Designing a minibinder against phage shock protein A

What are the two chains? The target is phage shock protein A from Bacteria, a protein of the cell's response to membrane stress, and the sequence shown may be one domain of it.

Target sequence: MGIMTRLLRLCKADVHGVMDQLEDKGLLLKQYLREMETSLEHKERQVAGLAERHGRLTRQIVRHGEEMDKLERDLVLALKKEKDDIARVLIRRRRTLETASRHLKEQADTISDEKSQLAETLGQQRLQYETLKAGADAYCRRHVDRLFDTDAVPSTGAAYADSPLDEEIELELLERKEALREGGIS

The binder is a 67-residue minibinder.

Starting design: SDRDRDRDRDDDLEFLRLLLRILATFASWQGESKREVAEILEREVEGAGPDSEPILNMILEVLESLR

Predicted complex (target, then binder):
Amino acid sequence: MGIMTRLLRLCKADVHGVMDQLEDKGLLLKQYLREMETSLEHKERQVAGLAERHGRLTRQIVRHGEEMDKLERDLVLALKKEKDDIARVLIRRRRTLETASRHLKEQADTISDEKSQLAETLGQQRLQYETLKAGADAYCRRHVDRLFDTDAVPSTGAAYADSPLDEEIELELLERKEALREGGIS
Amino acid sequence: SDRDRDRDRDDDLEFLRLLLRILATFASWQGESKREVAEILEREVEGAGPDSEPILNMILEVLESLR
């Protein structure tokens, strides 16, 4: 079932009635953001894989270039010594190697283009994700404050939201709310 | 109180808008066609009653912002 099918289901439902029954809105946002983050991680591995393959092709191209340089030096010497049979063999080897190197360079160029396109997409998607994550984090903090705003000071974990571990605190809060829901109110 | 009702309604709309932005963005990442979804939503908006139309228009707005 695709993401857009889920979106359409929201359009057709009694939205306010559905929202009233969702007790873990923050958790739902975090679950989808986690799926997005997993998608980004997969793309990052793809970019790294293309970079690694490009590096291997580049090393092969360098090795072919070194062999071609050696063949050129040997060819010059064979020509100076009027060793035509040897020169013909060296020309044939050099031409074969040039063809192989050209194909490797074409593959490397293709991979470089693919890597650049994927890296650009990844950068755009990372920015989109970070913006959405910031909005969801802000929503979750405001929602937690509202749940505990009635006559209780938020517990120790809600103080000042300056902790880099706020999401772990949010998860524990949601788990404890879930336990209360199971124990008392349907 | 009126403040509690307004706060809850605003909270629902804030949550829905954020959820829709997340879902639409993620669908775009996965290559789902925005055009097909927008065409379906436009038909639903034309047939929508007063309770559904603002929400469907918000979804269309979110989809268009992802261009």

Are the structures and outcomes measured? No, all are computed: each change in binding is read from how a structure prediction model scores that variant's interface.

What does the site look like? It is almost entirely helical. The target offers a greasy surface that includes Ile3, Met4, Leu7, Leu10, Leu29, Tyr32, Met36 and Leu132. Around it lie positive charges at Lys12, Lys25, Arg142 and Arg146, and negative ones at Asp20 and Glu35. The binder's helix 1 supplies most of the contacts, with help from helices 2 and 3 and the loop after helix 1.

1. What happens when three helix 1 mutations, Asp11 to Tyr, Ile22 to Ala and Ala27 to Met, enter the starting design together? Binding is predicted to stay about level, so the parent sequence is kept. Asp11 pairs with the target's Lys25 and Arg146 and hydrogen-bonds to Tyr139; Tyr11 instead lies against Tyr139 and Arg146. Ala22 swaps Leu33 and Leu132 for Tyr32, while Met27 keeps Met4 but not Ile3. The pose also shifts. The new aromatic contact may offset the lost charge pairing.

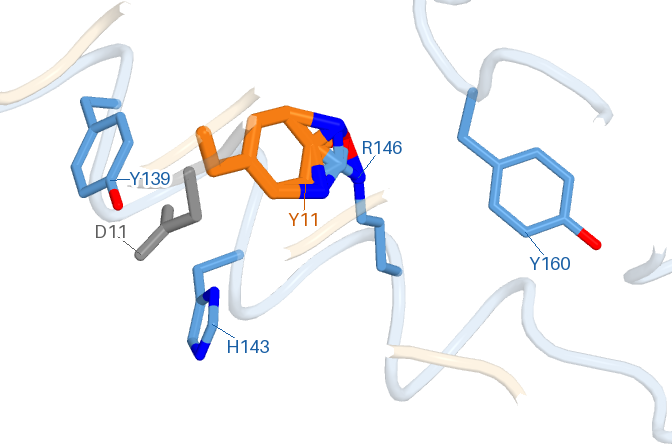
Close-up of Asp11 to Tyr, the old binder laid onto the new pose, with the old side chain gray, the new one orange and the target's Tyr139, His143, Arg146 and Tyr160 blue. Each close-up shows one of several predicted models, with close polar atoms joined by dashes; the discussion ignores those that don't recur across predictions.

2. Does it help to reshape one hydrophobic residue and enlarge another, with Ile22 to Leu on helix 1 and Ile55 to Trp on helix 3? The score barely separates this variant from the parent sequence, which stays in place. Leu22 keeps the target's Leu33 and trades Leu132 for Tyr32 and Met36. Trp55 holds Val15, adds Leu10 and Cys11, and hydrogen-bonds to the backbone of Cys11. Nearby, the binder's Ile59 loses Cys11. The added contacts do not explain why the score fails to move.

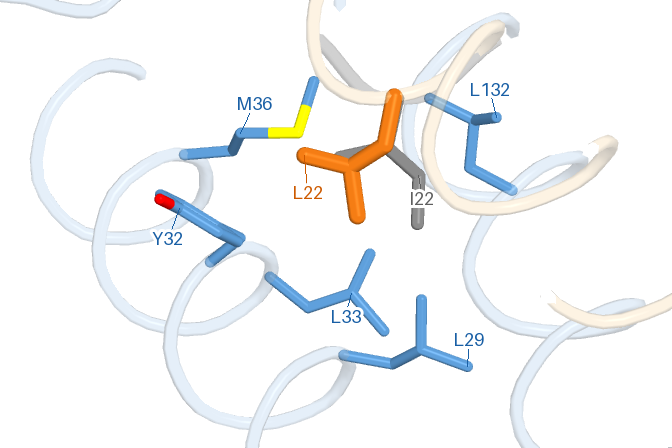
Close-up of Ile22 to Leu with the target's Leu29, Tyr32, Leu33, Met36 and Leu132.

3. Can bulky aromatics serve at three positions, through Leu23 to Trp on helix 1 and Leu56 to Tyr and Ile59 to Trp on helix 3? Affinity is expected to be much the same, and the mutations are not carried forward. Leu23 sits against the target's Ile3, Leu7 and Tyr32; Trp23 turns up against Met1 and Met4 in a shifted pose. Tyr56 and Trp59 hold no lasting contact, giving up Cys11 and, for residue 59, Leu7 as well. Trp23 is still a large hydrophobic group, which may help it find a substitute surface.

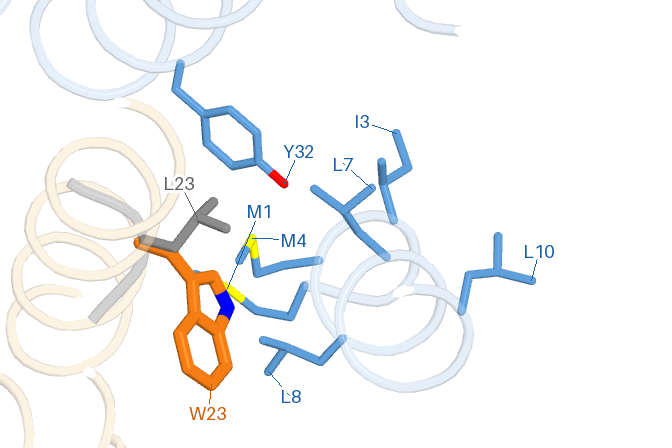
Close-up of Leu23 to Trp with the target's Met1, Ile3, Met4, Leu7, Leu8, Leu10 and Tyr32.

4. What if two acidic residues go, with Glu32 to Tyr in the loop after helix 1 and Glu44 to Ser on helix 2? This pair is predicted to boost binding plainly, and it becomes the parent sequence. Glu32 hydrogen-bonds to the backbone of the target's Ile3 and Met4 and touches Met4; Tyr32 rests on both side chains. Ser44 gives up a salt bridge with Lys12 and meets Cys11 instead. An aromatic ring probably suits the greasy Ile3 and Met4 better than a charge does, though the two mutations are not tested apart.

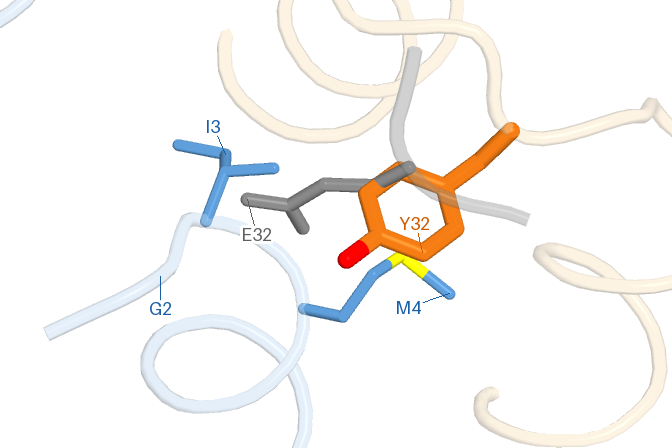
Close-up of Glu32 to Tyr with the target's Gly2, Ile3 and Met4.

5. How does the new parent sequence respond to Asp8 to Arg and Phe26 to Leu, both on helix 1? It is neither superior nor inferior by the score, so nothing is adopted. Asp8 only grazes the target's Arg146, and Arg8 only grazes Asp20. Phe26 lies on Ile3, Glu35, Met36 and Ser39, and Leu26 keeps all but Ser39. Leu is smaller than Phe but still hydrophobic, which may be enough here.

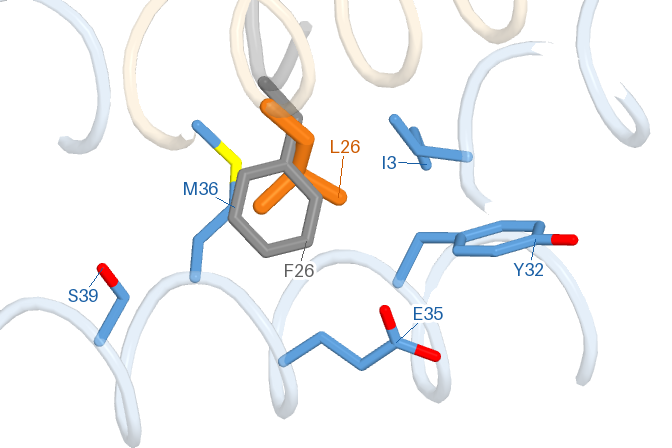
Close-up of Phe26 to Leu with the target's Ile3, Tyr32, Glu35, Met36 and Ser39.

6. Is there room for larger side chains on helix 1 and a smaller one on helix 2, with Leu18 to Tyr, Leu20 to Phe and Val37 to Ala? The trio is predicted to diminish binding, and the parent sequence stands. Tyr18 retains the target's Leu29, Gly135 and Tyr139. Phe20, however, loses Leu10, and Ala37 loses Met4. The binder's Ala27 and Tyr32 also come away from Ile3. Lost hydrophobic contact is a likely reason, but the trial cannot say which mutation is responsible.

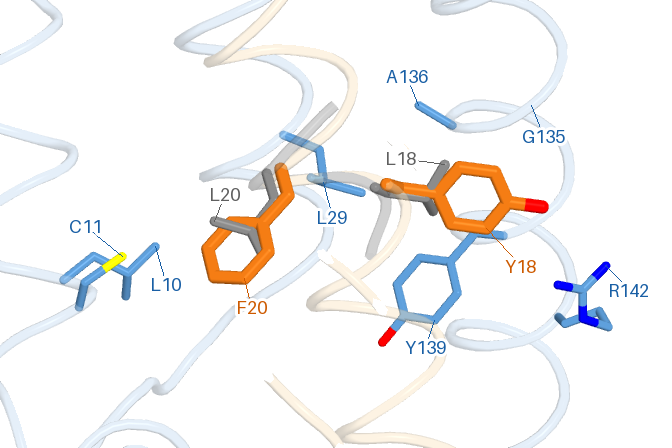
Close-up of Leu18 to Tyr and Leu20 to Phe with the target's Leu10, Cys11, Leu29, Gly135, Ala136, Tyr139 and Arg142.

7. Do charge reversals matter in Asp8 to Arg on helix 1 and Arg43 to Glu on helix 2? No real change in affinity is expected, and both are dropped. Arg8 leaves the edge of the target's Arg146 and ends up near Lys25, a like charge. Residue 43 has no lasting contact before or after. The binder's Arg7 is no longer close to Arg146, which removes one repulsion, so small charge effects may cancel.

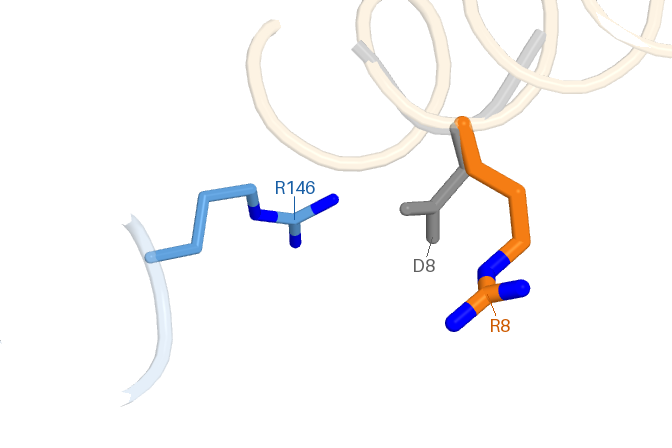
Close-up of Asp8 to Arg with the target's Arg146.

8. What follows when helix 1 loses two acids, through Asp8 to Arg and Asp12 to Met? By the score the variant is on a par with the parent sequence, which is retained. Arg8 makes no steady contact. Asp12 touches the target's Met19, pairs with Lys25 and sits near the like charge of Asp20; Met12 keeps only Met19. Losing an attraction and a repulsion together may leave little net effect.

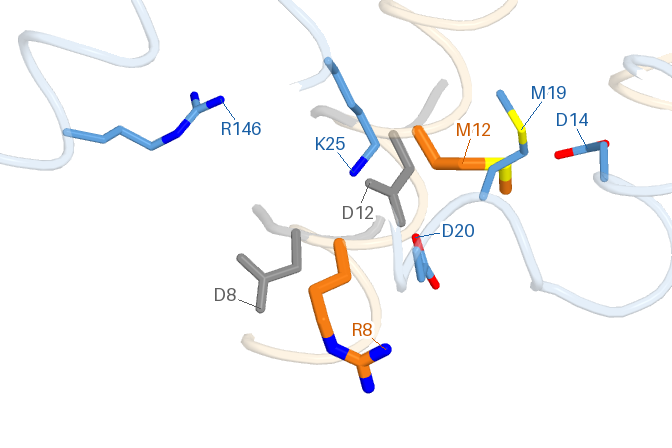
Close-up of Asp12 to Met and Asp8 to Arg with the target's Asp14, Met19, Asp20, Lys25 and Arg146.

9. Can helix 1 take more polar groups, with Asp8 to Ser and Phe26 to Tyr? Predicted binding hardly moves, and the parent sequence continues. Ser8 loses the faint touch on the target's Arg146. Tyr26 keeps Ile3, Glu35 and Met36 and gives up Ser39, while the binder's Leu41 gains Leu7. Tyr26 is still aromatic, which may be why most of its surroundings are preserved.

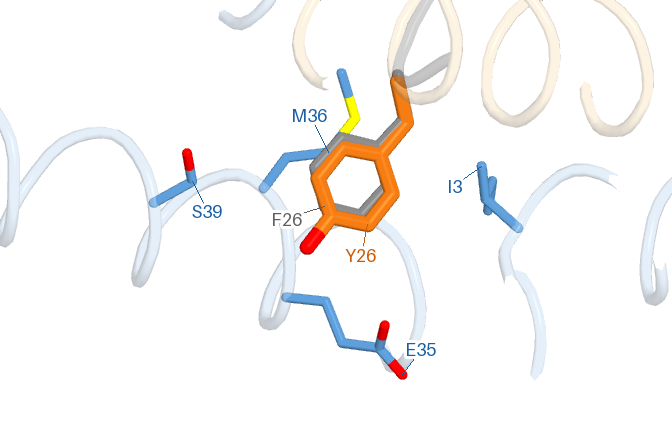
Close-up of Phe26 to Tyr with the target's Ile3, Glu35, Met36 and Ser39.

10. Does it matter where a hydroxyl sits, if Phe26 becomes Tyr on helix 1 and Tyr32 becomes Phe in the loop? Apparently not: the score is about equal, and neither mutation is kept. Tyr26 again holds the target's Ile3, Glu35 and Met36 without Ser39. Phe32 stays on Ile3 and Met4, just as Tyr32 does. At position 32 the aromatic ring may count for more than its hydroxyl.

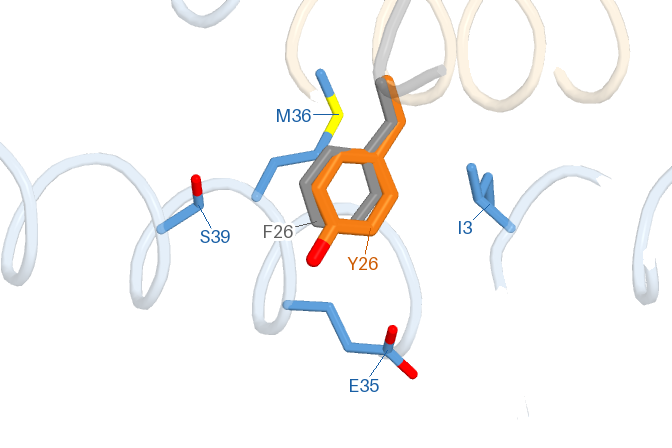
Close-up of Phe26 to Tyr with the target's Ile3, Glu35, Met36 and Ser39.

11. What do Leu18 to Val and Gln30 to Arg on helix 1 do in company with Arg67 to Gln at the binder's end? Together they are expected to enhance affinity plainly, and they form the new parent sequence. Val18 keeps the target's Leu29 and exchanges Gly135 and Tyr139 for Ala136. Arg30 stays on Ile3, and residue 67 merely skims Gln128 either way. Elsewhere, the binder's Asp12 gains a hydrogen bond to His16, and Arg7 moves out of range of Arg146. These modest shifts do not clearly account for the gain, and no single mutation can be credited.

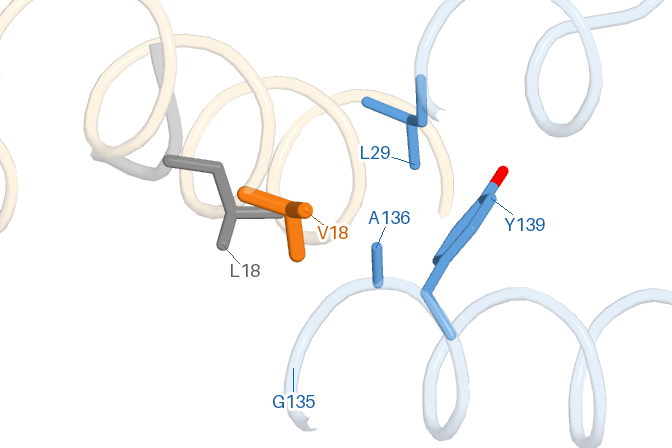
Close-up of Leu18 to Val with the target's Leu29, Gly135, Ala136 and Tyr139.

12. How much does the second half of helix 1 tolerate, given Leu23 to Ala, Ala27 to Pro and Arg30 to Glu? Very little in this combination: it is far inferior by the score and is rejected. Leu23 covers the target's Ile3, Leu7 and Tyr32, whereas Ala23 just grazes Met4. Pro27 and Glu30 both lose Ile3. The pose shifts, and the binder's Leu16 and Leu20 leave Leu10 while Val37 leaves Met4. Ala23 is probably too small to replace Leu, but the three effects cannot be separated.

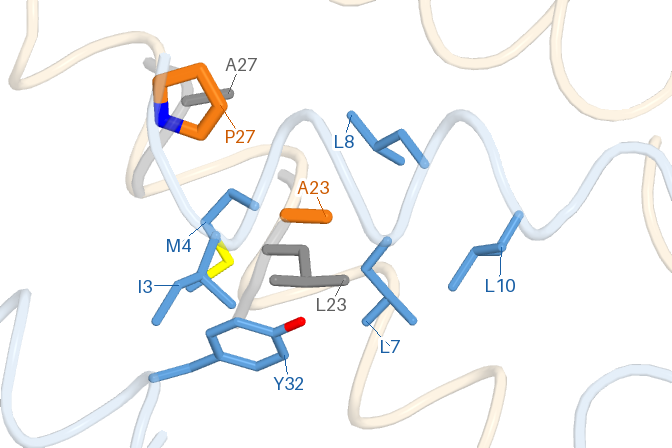
Close-up of Leu23 to Ala and Ala27 to Pro with the target's Ile3, Met4, Leu7, Leu8, Leu10 and Tyr32.

13. Do Asp8 to Arg and Phe26 to Leu behave differently in this newer parent sequence? They are predicted to leave binding roughly where it was, and they are not carried forward. Arg8 has no steady partner. Leu26 keeps the target's Ile3 and Met36 and trades Glu35 for Tyr32. Its hydrophobic character again seems sufficient for this spot.

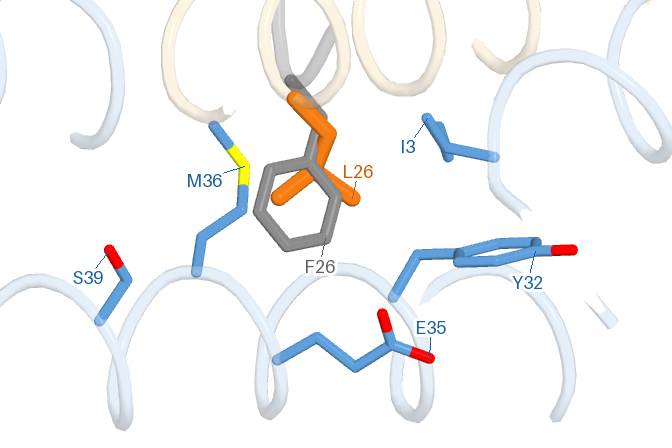
Close-up of Phe26 to Leu with the target's Ile3, Tyr32, Glu35, Met36 and Ser39.

14. What if Asp12 to Gly and Leu23 to Phe on helix 1 are joined by Leu41 to Phe on helix 2? The outcome is close to a tie, so the parent sequence remains. Gly12 loses the hydrogen bond to the target's His16 and the salt bridge with Lys25, along with the nearby like charge of Asp20. Phe23 gives up Ile3, Leu7 and Tyr32 for Met4, and Phe41 settles on Met4 and Leu8. The pose shifts as well. New aromatic contacts may make up for what Asp12 gave.

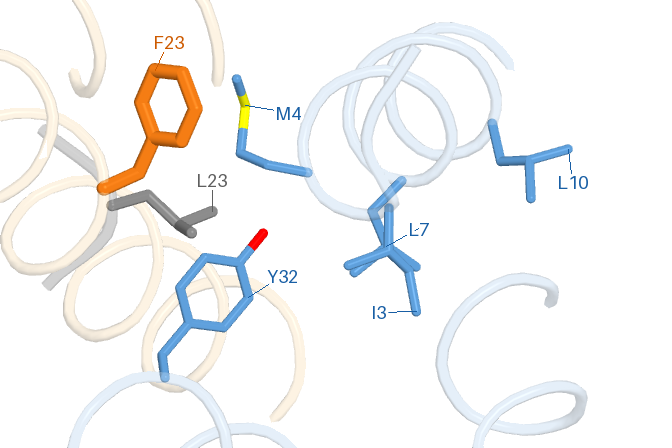
Close-up of Leu23 to Phe with the target's Ile3, Met4, Leu7, Leu10 and Tyr32.

15. Is charge on the outer faces important, as probed by Arg21 to Lys on helix 1 and Arg43 to Glu and Glu46 to Ala on helix 2? Affinity is expected to hold steady, and the mutations are set aside. Lys21 keeps its positive charge and a light touch on the target's Leu132. Arg43 rests on Leu8 beside the like charge of Lys12; Glu43 only brushes Leu8, Cys11 and Lys12. Residue 46 touches nothing in either form. Contact this loose may be why reversing the charge at 43 brings no benefit.

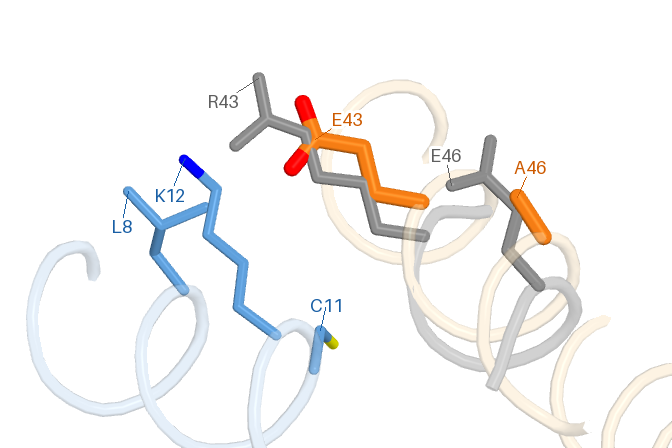
Close-up of Arg43 to Glu and Glu46 to Ala with the target's Leu8, Cys11 and Lys12.

16. Can the greasy contacts be trimmed, with Leu23 to Val on helix 1 and Leu41 to Gln on helix 2? The pair is expected to reduce affinity plainly, and the parent sequence is kept. Val23 holds the target's Tyr32 but loses Ile3 and Leu7. Gln41 loses its slight contact with Leu7 and Cys11. In the shifted pose, the binder's Leu16 and Leu19 also leave Leu10. The smaller Val23 may cover too little surface, though Gln41 could share the blame.

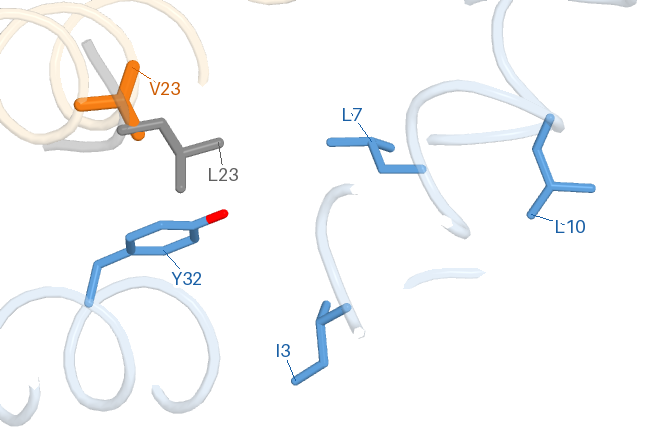
Close-up of Leu23 to Val with the target's Ile3, Leu7, Leu10 and Tyr32.

17. What do Glu14 to Ala and Phe15 to Tyr change near the start of the helix 1 contact surface? Almost nothing by the score, and the parent sequence is unchanged. Ala14 gives up a salt bridge with the target's Arg142 but still touches Tyr139. Tyr15 lets go of Met19 and Leu22, keeps Lys25, Leu29 and Tyr139, and hydrogen-bonds to the backbone of Lys25. That new bond may offset part of the lost contact.

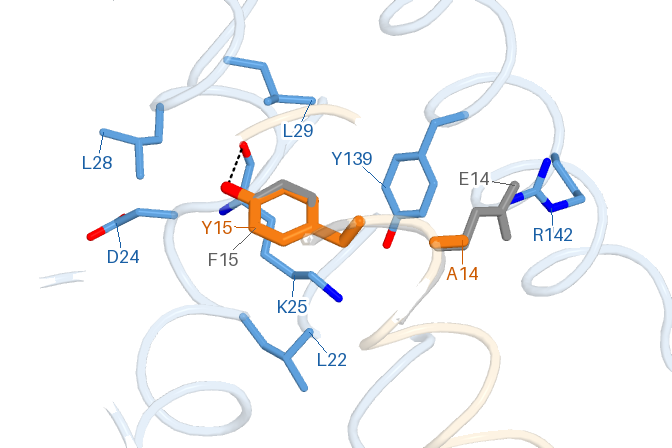
Close-up of Phe15 to Tyr and Glu14 to Ala with the target's Leu22, Asp24, Lys25, Leu28, Leu29, Tyr139 and Arg142.

Which design finishes best? It is the one from trial 11, which carries Val18, Arg30, Tyr32, Ser44 and Gln67, and it is predicted to bind far better than the starting design.

Final design: SDRDRDRDRDDDLEFLRVLLRILATFASWRGYSKREVAEILERSVEGAGPDSEPILNMILEVLESLQ

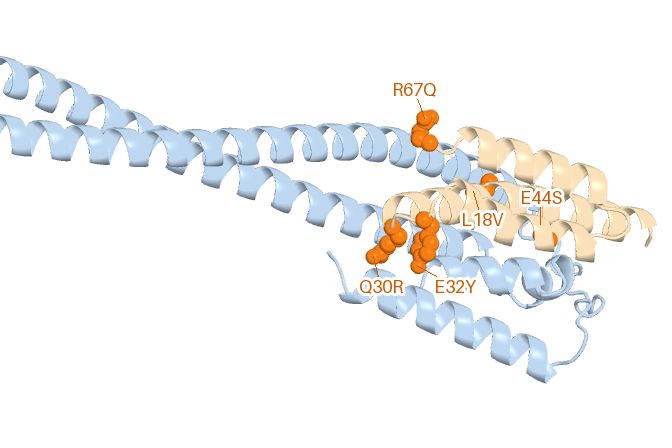
The whole final complex, with the target pale blue, the binder pale orange and the side chains that differ from the start shown as orange spheres.

What does this target want from a binder? The predictions favor a hydrophobic stripe along helix 1. In the final model, Phe15, Leu16, Val18, Leu19, Ile22, Leu23, Phe26 and Trp29 lie against the target's greasy helices. Position 23 appears to need bulk: Trp and Phe are tolerated there, while Val and Ala appear only in variants that lose, always with other mutations. Position 26 is more forgiving, accepting Leu or Tyr. In the loop, an aromatic at 32 is favored over Glu for meeting Ile3 and Met4, with the caveat that Ser44 arrives alongside it.

Where do charges belong? Asp11, Asp12 and Glu14 face the target's Lys25, Arg146 and Arg142, a sensible match. Yet variants lacking any one of these acids score about the same, so the pairings look helpful at most, not essential. Positions 8 and 43 also tolerate reversed charge, and effort spent there is predicted to return little.

What is best avoided? The predictions warn against shrinking Leu23, and against combining that with Pro27 and Glu30. They also disfavor the set of Tyr18, Phe20 and Ala37, although none of its members is tested alone. Val18 belongs to a winning set, but its own share of that gain remains unknown.